The binder covered a largely helical surface of the MobC family plasmid mobilization relaxosome protein from Bifidobacterium, running along the target's helices to a connecting loop. It was an 82-residue minibinder that faced this surface mainly with its third and fourth helices. All structures and outcomes described here were computed, and none was measured in an assay.

Target sequence: MSTHRTDVRPVRKEITFSHDEWEQSRELYNLVKGGRGYATYMKFARDMLMHGSVHTVRVTTDPATFRPDIARIGNNINQIAHTANATGAITDEQAAELIEGMDRIRAILLDLHHDYTQAVTEGWH

Starting binder sequence: SPPSEEEIREAIRELAETGDGGALAEALLRLSPQRAVEVLIAAVDASFARMPEAMKSPEAGRAFIRGQRSLARQLDRLDRRM

Here is the predicted structure of the unmutated complex.
């Protein structure tokens, strides 16, 4: 059957983005448009919705991504432990290093928590 | 069998106050990955609350460092479960 009719796509829906979400979406479109033949952003977006992979459970963070950060944090803790054993107290510089490392750990854990929460409550939108 | 909420709270308190992460490590192994992440966040926050004391007392400093090493090890274990 021909698809050339006046109301081939009669359903209209609106999607809102944050500025960052919009920028990332446009960057992805620009990256792939030539290689995949997307003449417009709207064709790209529709194809991604129709033919994108369904992830009922998706963790956006690859666990291997954390290993360098985990190793670096562990090394810093071990170095601080050696110094603190010699002096008997944590210095201001050591405290700053521990705060930075713990902030990184918290950030990693919050990203994982967000990914698990998203996967459990919405695997597709 | 999963740990009770009371067991989790006590494990976190023990880590933060003494630096002994053994009970926390055992509890984390019995939790789902999602719940383990939640408990680790709480443990990190509880440990951070002890930083001012750790900077003033060698005994508190050693306990704090023990706790940090335990948290780093538990993060590594969680990474391997994924």
């Amino acid at each position: 059957m021909s698809t050339h009719r006046t109301d081939v796509r009669p359903v209209r829906k609106e999607i809102t983005f944050s500025h960052d979400e919009w920028e990332q979406s446009r960057e992805l479109y620009n990256l792939v448009k030539g290689g995949r033949g997307y003449a417009t952003y709207m064709k790209f977006a529709r194809d991604m919705l129709m033919h994108g992979s369904v992830h009922t459970v998706r963790v956006t963070t690859d666990p291997a991504t954390f290993r360098p950060d985990i190793a670096r944090i562990g090394n810093n803790i071990n170095q601080i432990a050696h110094t603190a054993n010699a002096t008997g107290a944590i210095t201001d510089e050591q405290a700053a290093e521990l705060i930075e490392g713990m902030d990184r750990i918290r950030a990693i854990l919050l990203d994982l928590h967000h990914d698990y929460t998203q996967a459990v409550t919405e695997g597709w939108h | 069998s999963p740990p009770s909420e009371e067991e989790i709270r006590e494990a976190i308190r023990e880590l933060a106050e003494t630096g002994d992460g053994g009970a926390l490590a055992e509890a984390l192994l019995r939790l789902s990955p999602q719940r383990a992440v939640e408990v680790l966040i709480a443990a990190v926050d509880a440990s951070f609350a002890r930083m001012p004391e750790a900077m003033k007392s060698p005994e508190a400093g050693r306990a704090f460092i023990r706790g940090q090493r335990s948290l780093a090890r538990q993060l590594d274990r969680l990474d391997r479960r994924m």

Each mutant was compared with its parent, the best design up to that point, beginning with the starting binder.

The first mutant combined alanine 54 to leucine, isoleucine 65 to valine and methionine 82 to isoleucine, and was a poorer predicted binder. In the parent, Ile65 lay against the target's Ile80, Ala81 and Ile90, Met82 met its Pro63 and Leu112, and Ala54 grazed its Ile90. The mutant could not be placed reliably on the target, and no single edit could be blamed.

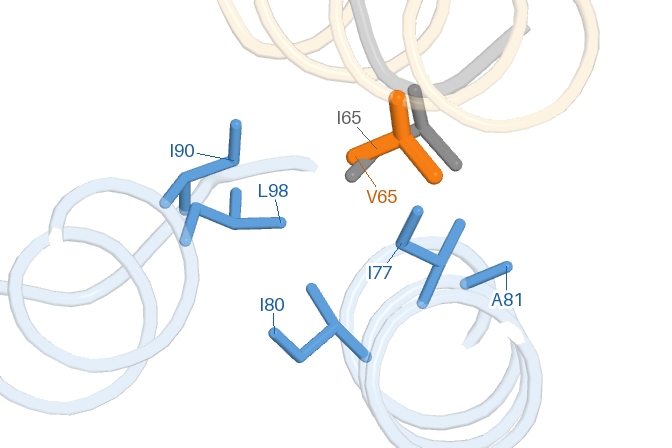
Isoleucine 65 to valine is overlaid on the parent's pose, with the old side chain gray, the new one orange and target residues, including Ile80, Ala81 and Ile90, blue. Here and below, any dashes link polar atoms that lie close in one sampled model; some don't hold up in repeat predictions, and the text doesn't count them.

Changing leucine 29 to arginine decreased predicted affinity. Leu29, on the binder's second helix, had no lasting contact with the target, so the contacts did not explain the loss. The mutant's placement was uncertain, perhaps because a charge there disturbed the binder's own fold.

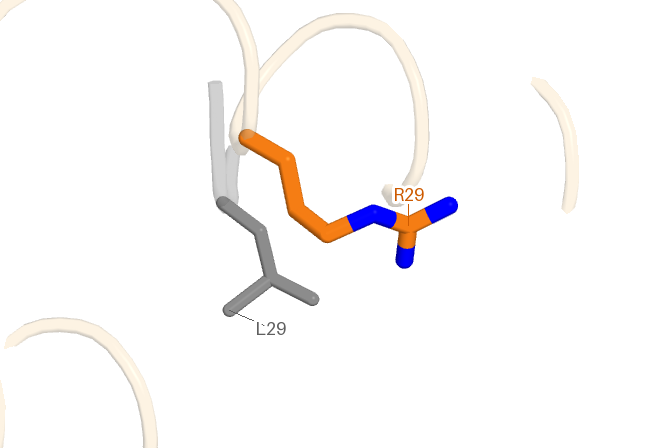
Leucine 29 to arginine is shown with no target residue near enough to draw.

With leucine 40 to isoleucine, the design was inferior by the score. Leu40, on the third helix, had rested against the target's Leu109, and the mutant had no dependable pose. Isoleucine is the same size but branches closer to the backbone, which suggested that shape mattered here.

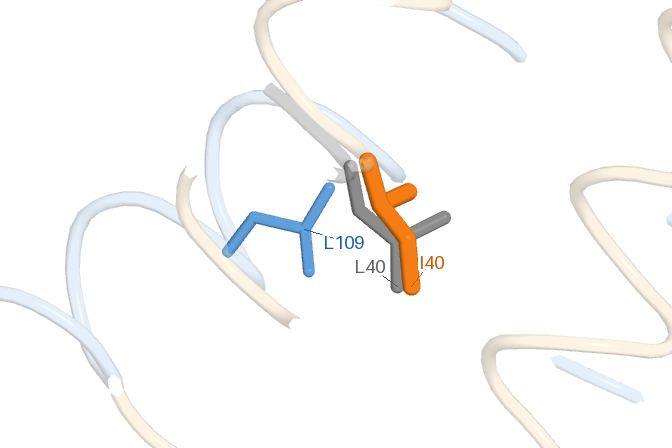
Leucine 40 to isoleucine is overlaid on the parent's pose beside the target's Leu109.

Isoleucine 41 to leucine, proline 58 to valine and leucine 75 to histidine together made binding less likely, by the model. The parent's Ile41 had touched the target's Leu109, Leu110 and His113, Pro58 its Gly88, and Leu75 its Ile70, Ile105 and Leu109. No clear binding arrangement emerged. A polar histidine in that last, hydrophobic patch was a plausible cause, though it was not tested alone.

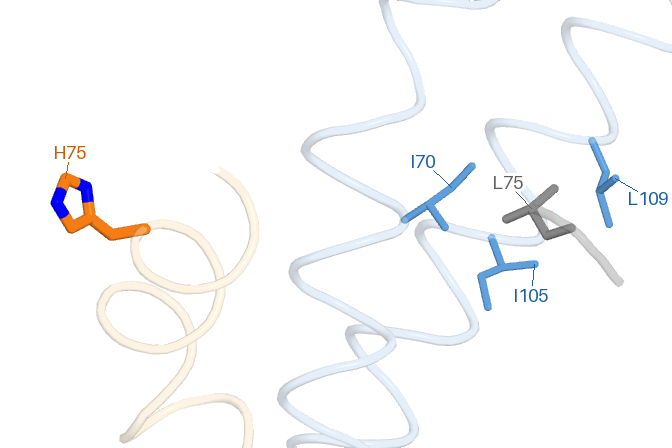
Leucine 75 to histidine is overlaid on the parent's pose among the target's Ile70, Ile105 and Leu109.

The edit of valine 44 to phenylalanine caused the modelled interface to deteriorate. Val44, on the third helix, had sat against the target's Met102, and the mutant's position could not be established. There was probably too little room between the helices for an aromatic ring.

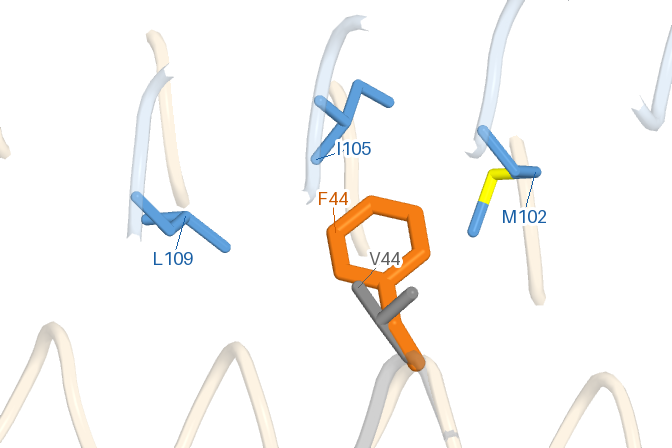
Valine 44 to phenylalanine is overlaid on the parent's pose near the target's Met102, Ile105 and Leu109.

Proline 58 to leucine gave a poorer predicted binder. Pro58, early in the fourth helix, had lain against Gly88 in the target's loop, whereas the mutant lacked a trustworthy pose. A compact, rigid proline may have suited both the start of the helix and the close approach to the loop.

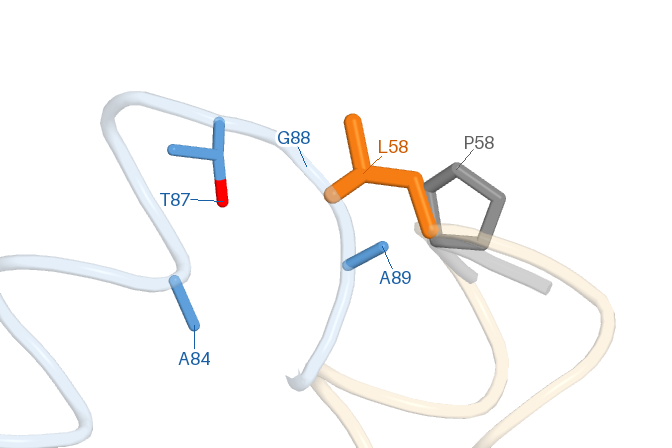
Proline 58 to leucine is overlaid on the parent's pose by the target's Ala84, Thr87, Gly88 and Ala89.

A mutant carrying valine 37 to alanine, leucine 71 to serine and aspartate 79 to histidine was inferior by the score. In the parent, Val37 met the target's Leu109, Leu112 and His113, Leu71 brushed its Met102, and Asp79 touched its Pro63 and Ile70 while forming a salt bridge with its Arg67. The new contacts could not be read with confidence. Losing nonpolar surface, losing the charge pair or both could have contributed.

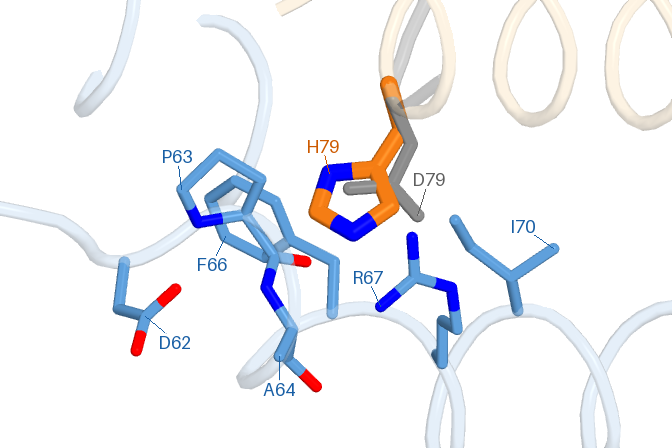
Aspartate 79 to histidine is overlaid on the parent's pose near the target's Pro63, Phe66, Arg67 and Ile70.

After phenylalanine 64 to serine, leucine 75 to arginine and leucine 78 to lysine, all on the fourth helix, predicted affinity decreased. Phe64 had contacted the target's Leu98, Leu75 had occupied the patch around its Ile105, and Leu78 had skimmed its Leu109 and Leu112. No convincing complex was predicted, possibly because the new positive charges would have faced hydrocarbon side chains.

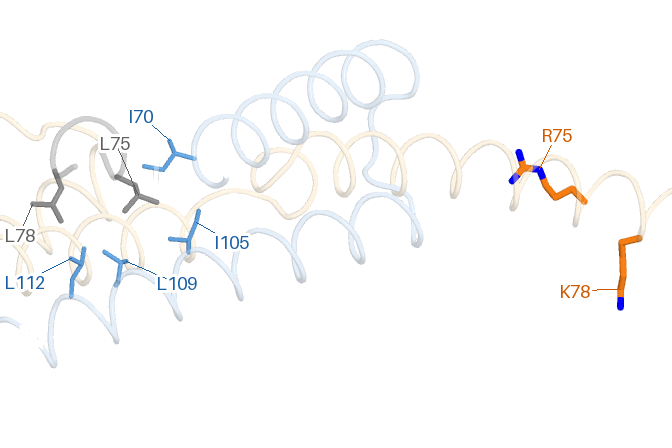
Leucine 75 to arginine and leucine 78 to lysine are overlaid on the parent's pose with the target's Ile70, Ile105, Leu109 and Leu112.

Combining glutamine 34 to arginine, glutamine 68 to isoleucine and arginine 69 to lysine left predicted affinity about the same, and the starting binder remained the parent. Arg34 only grazed the target's Tyr116, on which glutamine had rested. Ile68 kept the contacts with the target's Ile77 and Met102, while Lys69 still touched its Ile77 but lacked the hydrogen bond to its Asn78. The edits may have been individually neutral or may have offset one another.

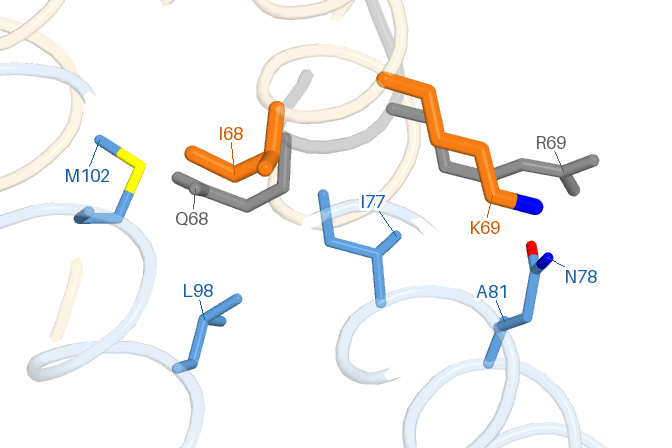
Glutamine 68 to isoleucine and arginine 69 to lysine are shown with the target's Ile77, Asn78, Ala81, Leu98 and Met102.

Phenylalanine 64 to aspartate made the design less likely to bind, by the model. The ring had leaned on the target's Leu98, and the mutant could not be positioned with any certainty. A carboxylate is costly to withdraw from water and probably suited this nonpolar neighborhood badly.

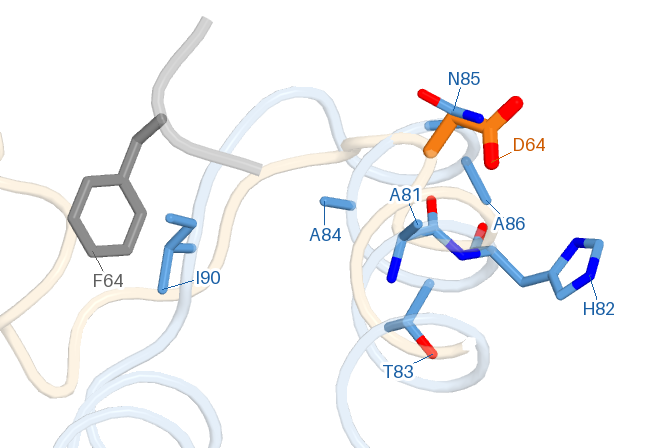
Phenylalanine 64 to aspartate is overlaid on the parent's pose, with target residues including Ala81, Ala84, Asn85 and Ile90.

With isoleucine 41 to leucine, phenylalanine 48 to isoleucine and glutamine 68 to methionine, the modelled interface improved greatly, and this mutant became the parent. Leu41 stayed on the target's Leu109 and Leu110 but traded its His113 for its Arg106. Ile48 met the target's Ile99 and Met102, as the ring had. Met68 retained the target's Ile77 and Met102 and added its Leu98 and Gly101, while the binder's Leu71 settled against the same Met102. Replacing a polar amide with a flexible, nonpolar chain plausibly filled this hydrophobic site better, but the credit belonged to the edits as a group.

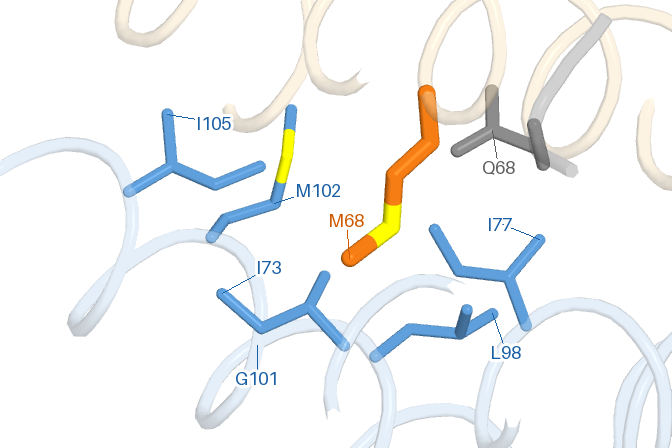
Glutamine 68 to methionine is shown among target residues including Ile77, Leu98, Gly101 and Met102.

On this parent, phenylalanine 64 to alanine increased predicted affinity and was carried forward. Phe64 had touched the target's Leu98 and Met102, whereas alanine made no persistent contact. The binder's Met68 lost the target's Ile77 and Gly101, and Leu71 lost its Met102, while the binder's Pro52 and Met55 gained the target's Leu28 and Leu31, respectively. These contacts did not clearly explain the gain. The ring seemed dispensable, at least on this parent, so the earlier loss with aspartate may have reflected charge more than reduced size.

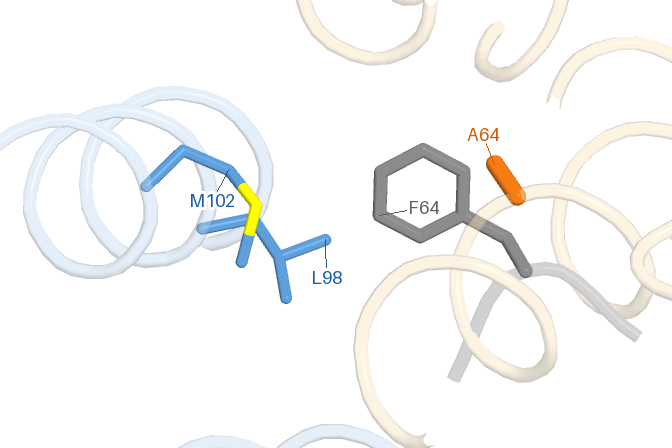
Phenylalanine 64 to alanine is shown beside the target's Leu98 and Met102.

Methionine 68 to tryptophan produced a far poorer predicted binder. Tryptophan kept the target's Leu98 and Met102 and also reached its Ile77, but the binder's Leu40, Arg69 and Leu75 lost touch with the target's Leu109, Ile77 and Ile70, respectively. The bulky, rigid ring may have propped the helices apart, gaining local contact at the expense of the wider fit.

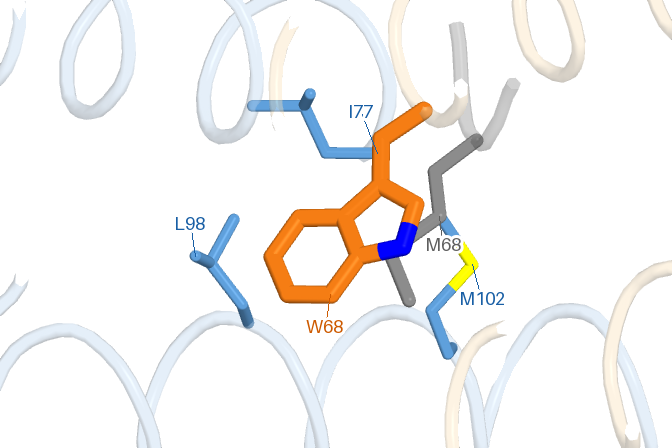
Methionine 68 to tryptophan is shown with the target's Ile77, Leu98 and Met102.

Arginine 69 to lysine, made alone, was about level with the parent by the score and was not kept. As before, lysine stayed against the target's Ile77 without the hydrogen bond to its Asn78. That bond therefore appeared to contribute little.

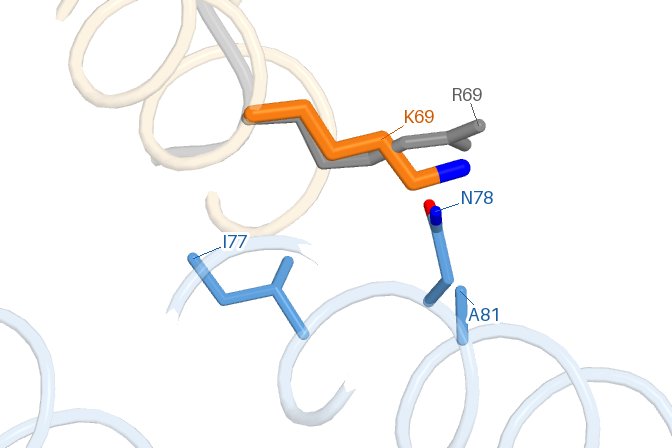
Arginine 69 to lysine is shown near the target's Ile77, Asn78 and Ala81.

On changing isoleucine 65 to asparagine, predicted affinity decreased sharply. Ile65 had nestled against the target's Ala81 and Ile90, and the mutant had no credible pose. This spot beside the target's loop seemed to need a nonpolar side chain, for which an amide was a poor substitute.

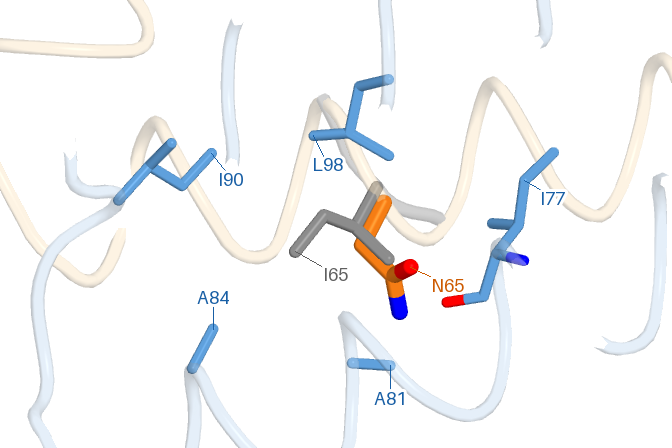
Isoleucine 65 to asparagine is overlaid on the parent's pose among the target's Ile77, Ala81, Ala84, Ile90 and Leu98.

Aspartate 45 to lysine left the design far less likely to bind, by the model. Asp45, on the third helix, had formed a salt bridge with the target's Arg106 and a hydrogen bond with its Ser53. In the mutant the binder shifted, Lys45 lay against the target's Asp69, and contacts with the target's Leu28 and Leu31 disappeared. Reversing the charge probably turned attraction to Arg106 into repulsion.

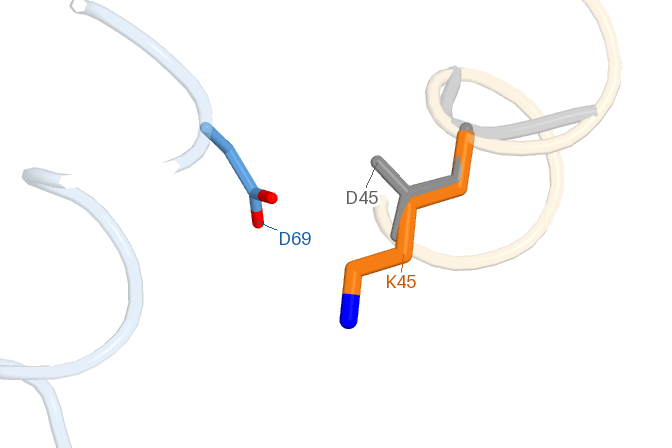
Aspartate 45 to lysine is shown by the target's Asp69, with the parent overlaid on the mutant's pose.

Aspartate 79 to leucine was superior by the score, and the mutant became the parent. Asp79, late in the fourth helix, had by then touched only the target's Ile70, without the salt bridge seen in the starting binder. Leucine reached the target's Pro63, Phe66, Arg67, Ile70 and Leu112, and the binder's Asp76 paired with that Arg67. The binder's Pro58 and Met82 also gained the target's Ala89 and Pro63, respectively, though contacts with its Leu28 and Leu31 were lost. Leucine apparently suited this mostly hydrophobic pocket, with a nearby aspartate balancing the charge.

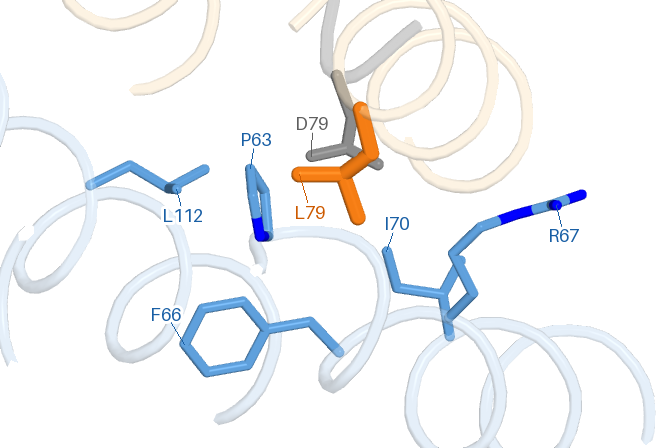
Aspartate 79 to leucine is shown among the target's Pro63, Phe66, Arg67, Ile70 and Leu112.

Glutamine 34 to methionine, leucine 41 to proline and leucine 75 to phenylalanine together gave a comparable predicted binder, and the parent was retained. Met34 kept the target's Tyr116 and added its Glu27, while Pro41 held its Arg106 and Leu109 but not its Leu110. Phe75 preserved leucine's contacts with the target's Ile70, Ile105, Ile108 and Leu109 and added its Leu112, as the binder's Leu79 gave up Ile70 and Leu112. The ring may simply have taken over its neighbor's packing. Proline usually strains a helix, but no net cost showed in this combination.

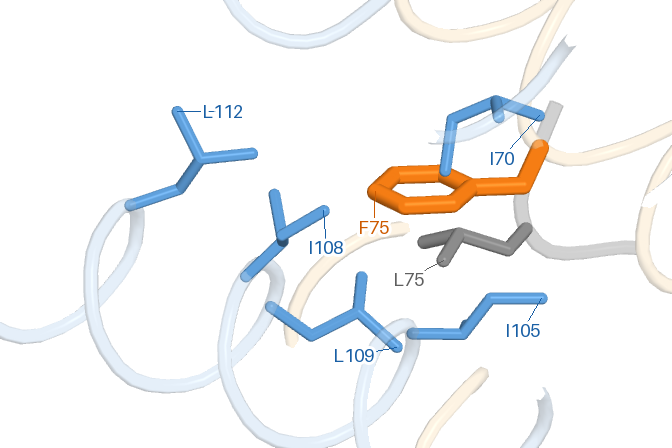
Leucine 75 to phenylalanine is shown with the target's Ile70, Ile105, Ile108, Leu109 and Leu112.

The best design overall carried isoleucine 41 to leucine, phenylalanine 48 to isoleucine, phenylalanine 64 to alanine, glutamine 68 to methionine and aspartate 79 to leucine. It was a far better predicted binder than the starting design, and its interface was modelled with confidence.

Final binder sequence: SPPSEEEIREAIRELAETGDGGALAEALLRLSPQRAVEVLLAAVDASIARMPEAMKSPEAGRAAIRGMRSLARQLDRLLRRM

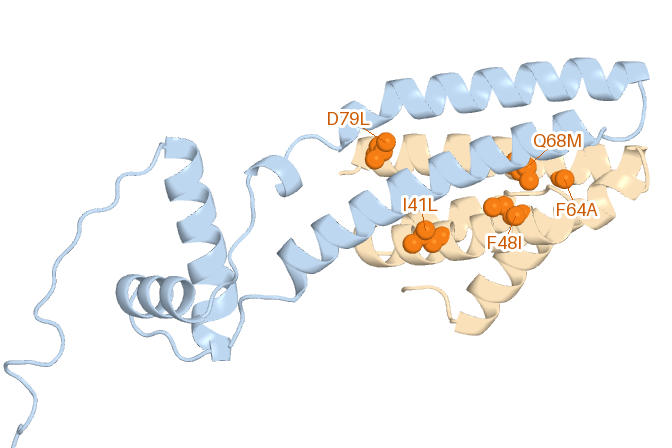
The whole final complex is shown with the target pale blue, the binder pale orange and side chains that differ from the start as orange spheres.

The predictions favored a long nonpolar face of mostly medium-sized side chains. On the binder's third helix, Val37, Leu40 and Leu41 gathered around the target's Leu109, and Val44 and Ile48 covered its Met102. On the fourth, the preferred residues were proline at 58 and isoleucine at 65 by the target's loop, a small alanine at 64, a flexible methionine at 68, and hydrophobic side chains at 75 and 79 around the target's Ile70. Acidic residues were best placed opposite the target's arginines, with Asp45 facing Arg106 and Asp76 facing Arg67, while binder position 69 accepted arginine or lysine.

Single edits to the binder argued against large rings at 44 and 68, isoleucine at 40, leucine at 58, a negative charge at 64, a polar amide at 65 and a positive charge at 29 or 45. Polar or charged residues at 75 also looked unfavorable for predicted binding, although that evidence came only from mutants with several edits.